The target was a bacterial RiboL-PSP-HEPN domain-containing protein, or possibly one domain of it, with the sequence: MGLEDWATRVSGARRAAHNVLAKHESAASRIVLLEDLSKHLSGTPVDVQDYFSEAISCLENELYRSGIVLAWAGHFNVFSEVCFQKHEADIRAARPKWAFKDLAELKELVAESQFLTVAKDVKFTTKAKLRILDGQLSQRNQCAHPTLYRPSMNAAIGYVDDMIRQTLVYLPPPSP

The starting binder was a 112-residue nanobody with the sequence: EVQLVESGGGLVQAGGSLRLSCVASGISDNVFINAWYRQPPGNERDWVATIWVRGTNRADSVKGRFTVSRDNAKNTLYLQMNSLEPEDTATYYCWDFMEKIWGQGTLVTVSS

The site comprised helical target residues, including Asp47, Asn77, Glu81, Val82, Gln85 and Lys86, and loops at Ser42 to Pro45 and around Pro172. Numbering is sequential along each chain and follows no antibody scheme. All structures and binding changes described here were predicted by computation, not observed. Each variant was made from, and compared with, the best design so far, termed the reference. Substitutions always refer to the binder.

The variant combining valine 53 to threonine and asparagine 57 to leucine, both in CDR2, paralleled the reference in predicted binding. Thr53 kept the backbone hydrogen bond to target Glu81 and replaced packing on that residue with a second hydrogen bond. Leu57 gave up a hydrogen bond to the backbone of target Thr44 and lay against Thr44 and Pro45 instead. These opposite exchanges may have cancelled, and neither was retained.

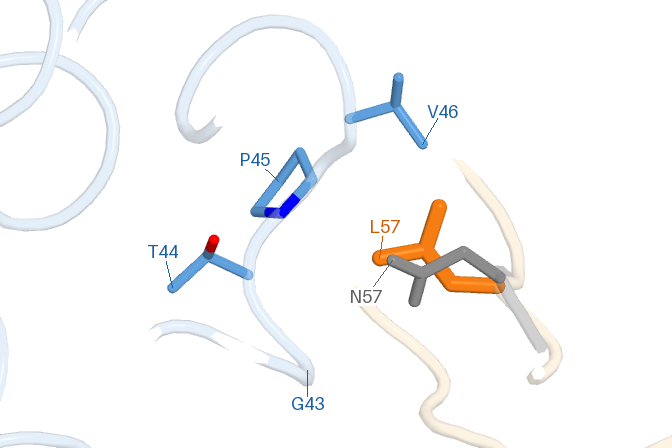
Asparagine 57 to leucine beside target Gly43 to Val46, with the old side chain in gray, the new one in orange and the target in blue. Each close-up shows one of several predicted models, with close polar atoms joined by dashes; only those that persist from model to model count as bonds in the text.

With arginine 54 to tyrosine, the modelled hold on the target was far looser. This CDR2 arginine had formed salt bridges with target Asp47 and Glu81 and a hydrogen bond with Asn77. The variant could not be placed reliably, so its contacts were unknown, but a neutral phenol would be a poor replacement for a positive charge between two carboxylates.

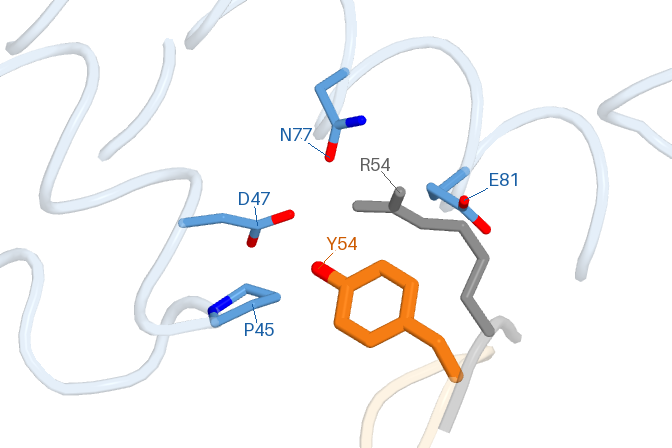
Arginine 54 to tyrosine, with target Pro45, Asp47, Asn77 and Glu81.

For phenylalanine 32 to aspartate together with arginine 54 to glycine, predicted binding deteriorated sharply, and no dependable arrangement of the complex emerged. Glycine left no side chain to pair with the target's acids, while aspartate put a charge where a CDR1 ring had rested on target Gln85. The two effects could not be separated.

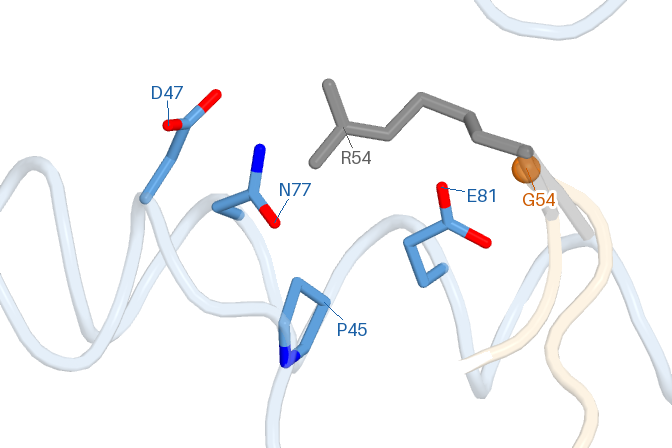
Arginine 54 to glycine, with target Pro45, Asp47, Asn77 and Glu81.

Under valine 53 to aspartate and asparagine 57 to serine, the computed interface became weaker, and the binder's position was uncertain. Val53 had lain against target Glu81 and Gln85, so an aspartate there may have been repelled by the glutamate. Serine may also have been too short to reproduce the bond from Asn57 to the backbone of target Thr44.

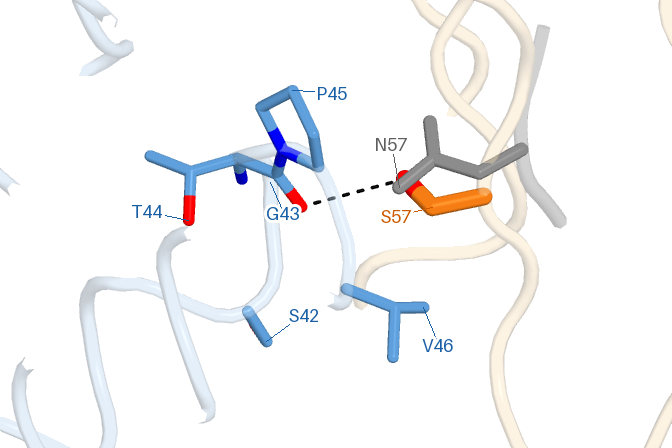
Asparagine 57 to serine, with target Ser42 to Val46.

The variant carrying phenylalanine 32 to threonine and arginine 54 to tryptophan was predicted to underperform the reference by a wide margin. It had no well-defined binding mode. Threonine offered less surface to target Gln85, and tryptophan, despite its size, could form no salt bridge with Asp47 or Glu81. Loss of that charge pairing was a plausible common cause for all three variants lacking Arg54.

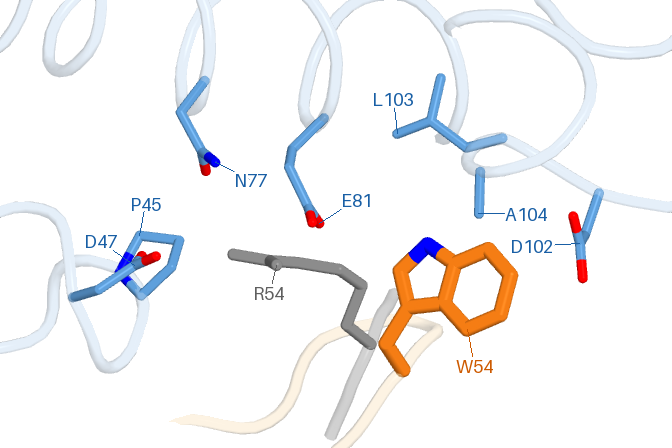
Arginine 54 to tryptophan, laid onto the reference pose, with target residues including Asp47, Asn77, Glu81 and Leu103.

Judged against the reference, asparagine 30 to aspartate gave a predicted hold that was neither firmer nor looser. This CDR1 position only grazed target Lys86, both before and after the substitution. The added negative charge formed no salt bridge with the lysine, and the reference remained unchanged.

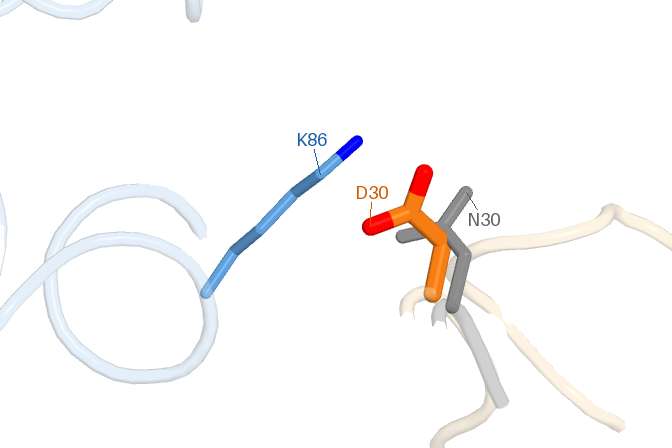
Asparagine 30 to aspartate, with target Lys86.

When tryptophan 52 to glutamate was paired with arginine 54 to glycine, modelled binding deteriorated greatly. Trp52, in CDR2, had hydrogen-bonded to the backbone of target Gly43 and packed against Gly43, Thr44, Pro45, Glu81, Val82 and Leu171. The variant found no convincing placement. It had exchanged that broad ring for an acid near target Glu81 and lost the arginine as well, either of which might have sufficed.

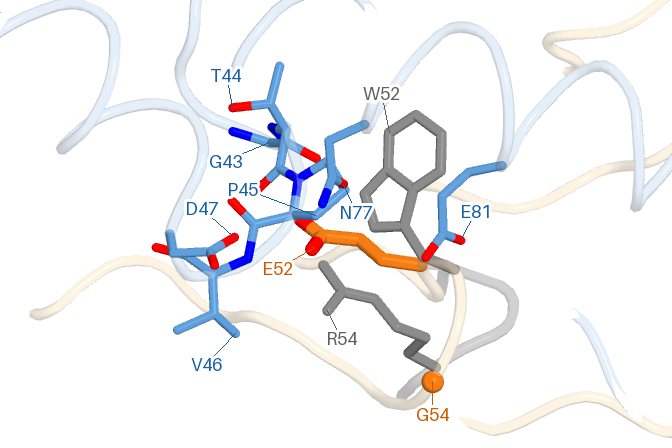
Tryptophan 52 to glutamate and arginine 54 to glycine, laid onto the reference pose, with target Gly43 to Asp47, Asn77 and Glu81.

With tryptophan 52 to glutamine and methionine 98 to glutamine, the interface was predicted to become much weaker. The complex was again poorly defined, although Arg54 was present. Glutamine can donate a hydrogen bond but could hardly cover the surface that the indole had occupied. The second substitution also made a CDR3 side chain resting on target Lys86 more polar, and may have contributed.

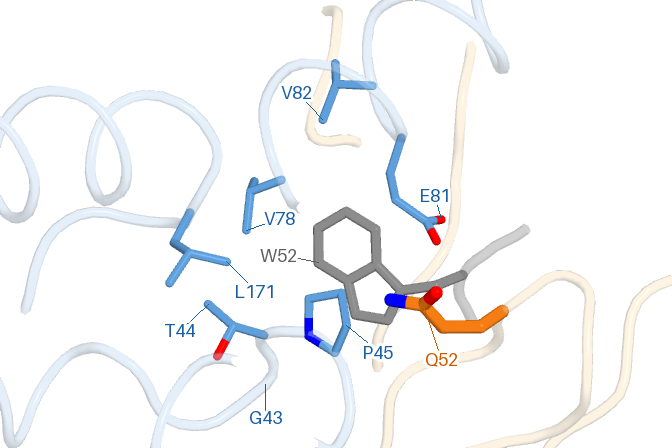
Tryptophan 52 to glutamine, laid onto the reference pose, with target residues including Gly43, Pro45, Val78, Glu81 and Leu171.

The variant with phenylalanine 97 to tyrosine and methionine 98 to leucine, both in CDR3, outperformed the reference in predicted binding. Tyr97 stayed against target Val82 and traded contact with Gln85 for a hydrogen bond to Glu81. Leu98 packed on both Gln85 and Lys86, where methionine had reached only the lysine. Elsewhere, binder Asn30, Trp52 and Lys100 gained packing on target Lys86, Val78 and Val169, respectively. Neither substitution could be credited alone, and both entered the new reference.

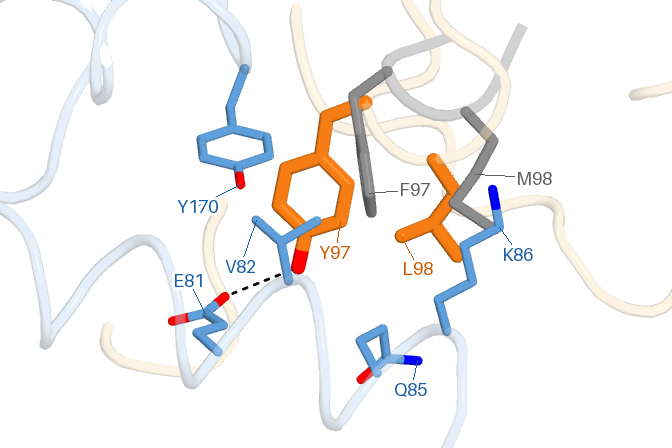
Phenylalanine 97 to tyrosine and methionine 98 to leucine, with target Glu81, Val82, Gln85, Lys86 and Tyr170.

Serine 28 to glycine with isoleucine 33 to phenylalanine left the modelled hold looser than that of the new reference. Neither CDR1 position made lasting contact with the target, before or after. Binder Trp52 nevertheless lost its packing on target Val78 and Leu171, which suggested an indirect effect on how the loops were arranged.

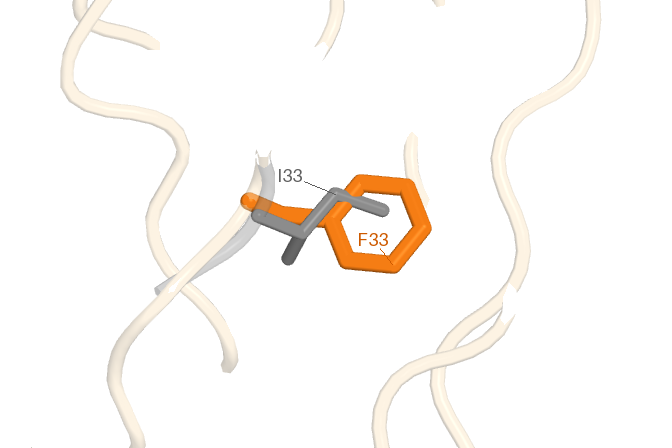
Isoleucine 33 to phenylalanine, with no target residue close enough to be drawn.

For isoleucine 33 to phenylalanine alone, predicted binding deteriorated severely, and the binder could not be positioned with confidence. Since Ile33 had no steady target contact, direct interactions did not explain the result. The larger ring may have disturbed the binder's own packing. The milder loss in the preceding variant suggested that Gly28 had partly compensated.

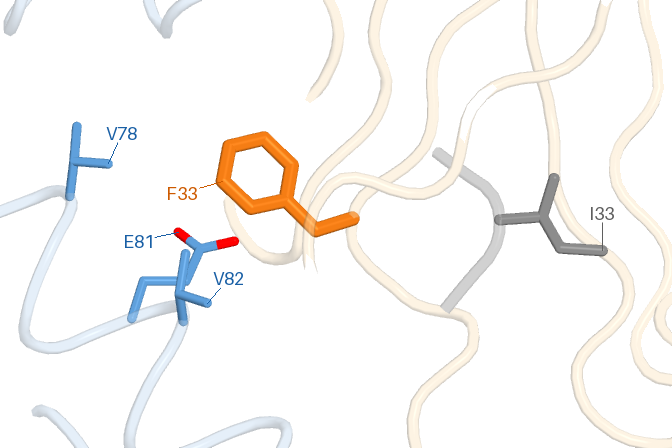
Isoleucine 33 to phenylalanine, laid onto the reference pose, with target Val78, Glu81 and Val82.

Under asparagine 30 to arginine and tryptophan 52 to tyrosine, the computed interface became far weaker, with no trustworthy geometry. Arginine brought a positive charge to a position that had touched target Lys86. Tyrosine preserved aromatic character, but its single ring may have been unable both to bond with the backbone of target Gly43 and to span the surface from Pro45 to Leu171. Either substitution could have been responsible.

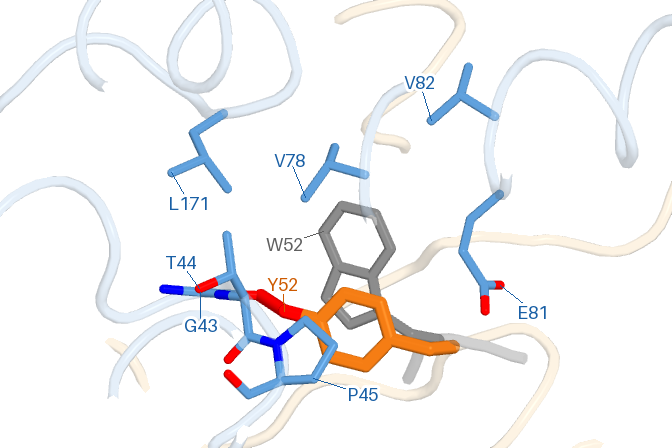
Tryptophan 52 to tyrosine, with target residues including Gly43, Pro45, Val78, Glu81 and Leu171.

The variant combining phenylalanine 32 to isoleucine and tryptophan 95 to valine was predicted to underperform the reference. Ile32 still lay against target Gln85, whereas Val95, in CDR3, kept only Pro172 of the tryptophan's contacts with target Leu171 and Pro172. Binder Tyr97 left target Val82 for those two residues, as though filling the vacated space. Binder Arg45 gained contact with target Ser175, but Asn30 and Trp52 lost theirs with target Lys86 and Val78.

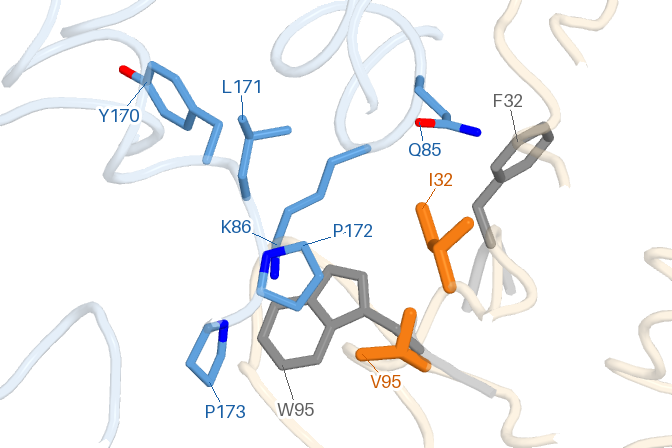
Tryptophan 95 to valine and phenylalanine 32 to isoleucine, with target Gln85, Lys86 and Tyr170 to Pro173.

With serine 28 to glycine and tyrosine 97 to phenylalanine, the predicted hold on the target was firmer. The restored Phe97 lacked the hydrogen bond to target Glu81 but packed against Val82, Tyr170 and Leu171, a largely nonpolar group suited to a phenyl ring. Gly28 made no steady contact, yet the backbones of neighbouring Asp29 and Val31 now hydrogen-bonded to target Lys86, and binder Phe32 reached target Val82. Glycine may have let CDR1 settle differently, though its share of the gain was not isolated. Some contacts were lost, including the bond from binder Thr50 to target Gly43. This variant became the reference.

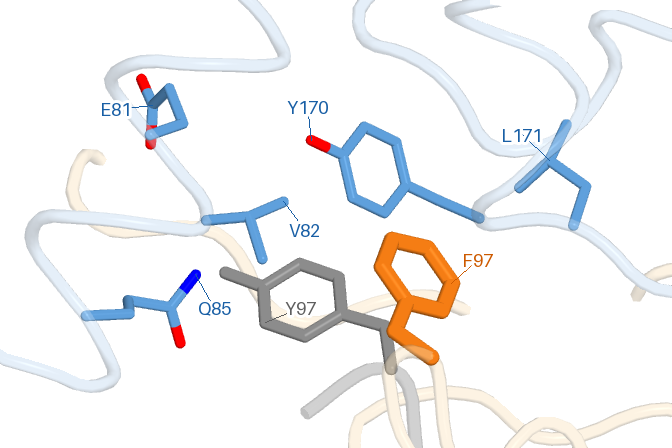
Tyrosine 97 to phenylalanine, with target Glu81, Val82, Gln85, Tyr170 and Leu171.

For tryptophan 95 to methionine, modelled binding deteriorated markedly. Trp95 had hydrogen-bonded to the backbone of target Tyr170 while covering Leu171 and Pro172. Methionine, which has no side-chain NH to donate, lay against Pro172 and Pro173 instead. Despite some new packing elsewhere, both CDR1 backbone bonds to target Lys86 disappeared. As with valine, an aliphatic side chain appeared unable to replace the indole.

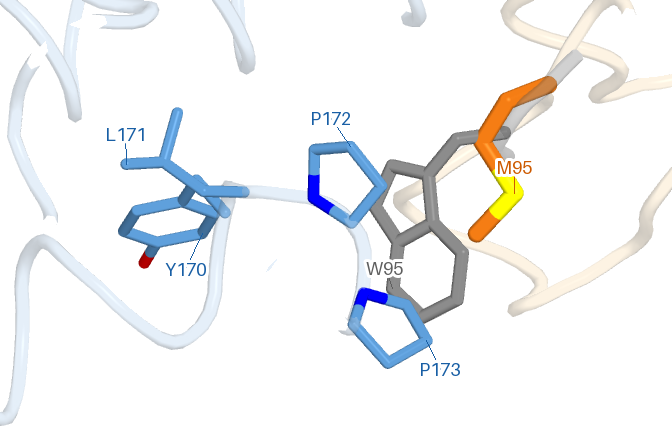
Tryptophan 95 to methionine, with target Tyr170 to Pro173.

Under leucine 98 to glutamate, the predicted interface became weaker. Leu98 had packed against target Lys86, Phe124 and Tyr170. Glutamate formed a salt bridge with the lysine but lost both aromatic partners, and the hydrogen bonds from binder Val31 to target Lys86 and from binder Arg70 to target Gln85 also disappeared. Nonpolar packing here seemed to be worth more than the ion pair.

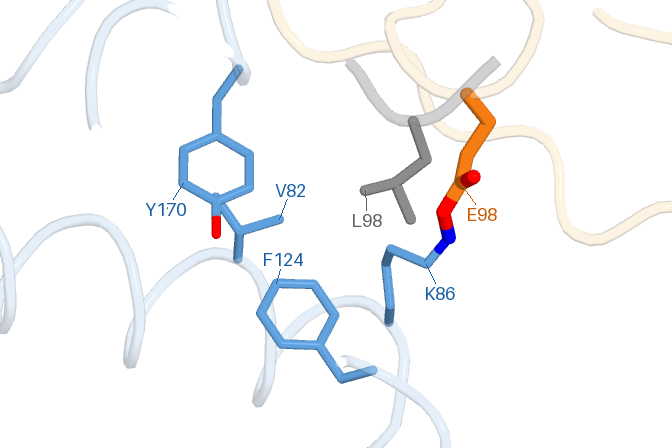
Leucine 98 to glutamate, with target Val82, Lys86, Phe124 and Tyr170.

The asparagine 57 to threonine variant outperformed the reference in computed binding and replaced it. The hydrogen bond from this position moved from the backbone of target Thr44 to that of Gly43. A branched side chain may have held its hydroxyl in a favourable orientation, although the contacts alone did not establish why the new bond was preferable. Serine and leucine had been tested only alongside substitutions at position 53, which prevented a direct comparison.

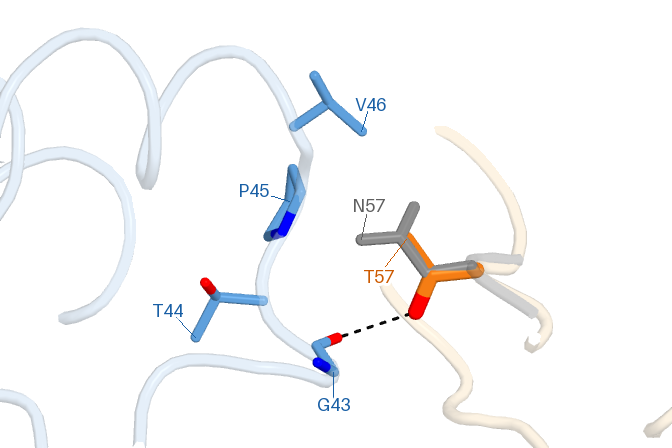
Asparagine 57 to threonine, with target Gly43 to Val46.

This variant was the best overall, with a confidently modelled interface and far better predicted binding than the starting design. It carried serine 28 to glycine, asparagine 57 to threonine and methionine 98 to leucine, position 97 having returned to phenylalanine. Its sequence was: EVQLVESGGGLVQAGGSLRLSCVASGIGDNVFINAWYRQPPGNERDWVATIWVRGTTRADSVKGRFTVSRDNAKNTLYLQMNSLEPEDTATYYCWDFLEKIWGQGTLVTVSS

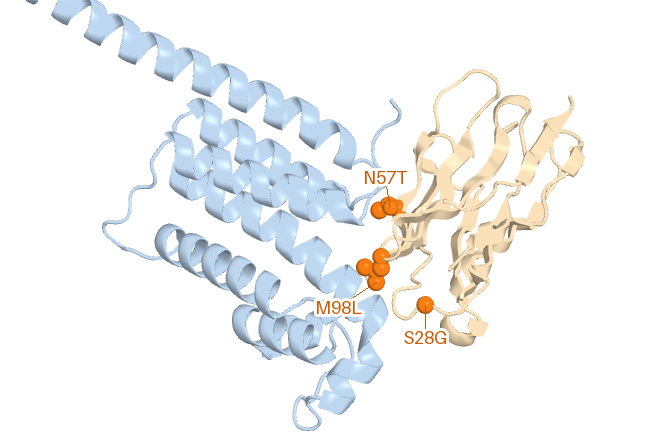
The whole final complex, with the target in pale blue, the binder in pale orange and the side chains that differ from the start as orange spheres.

Taken together, the predictions favoured a binder anchored by CDR2 and CDR3. In CDR2, they favoured arginine at 54 to pair with target Asp47 and Glu81, and threonine at 57 to bond with the backbone of target Gly43. Tryptophan at 52 bonded to the same glycine and covered Thr44, Pro45, Val78 and Glu81, although it was never replaced on its own. In CDR3, they favoured tryptophan at 95 against target Tyr170 to Pro172, phenylalanine at 97 against Val82, Tyr170 and Leu171, and leucine at 98 against Lys86, Phe124 and Tyr170. In the best design, CDR1 contained Gly28 and Phe32 and engaged target Lys86 through backbone hydrogen bonds.

The predictions disfavoured removing the charge at 54, replacing either tryptophan with a smaller side chain, and enlarging Ile33 to phenylalanine even though it made no steady target contact. An acid at 98 was also disfavoured, as were, less certainly, acids at 52 and 53 near target Glu81.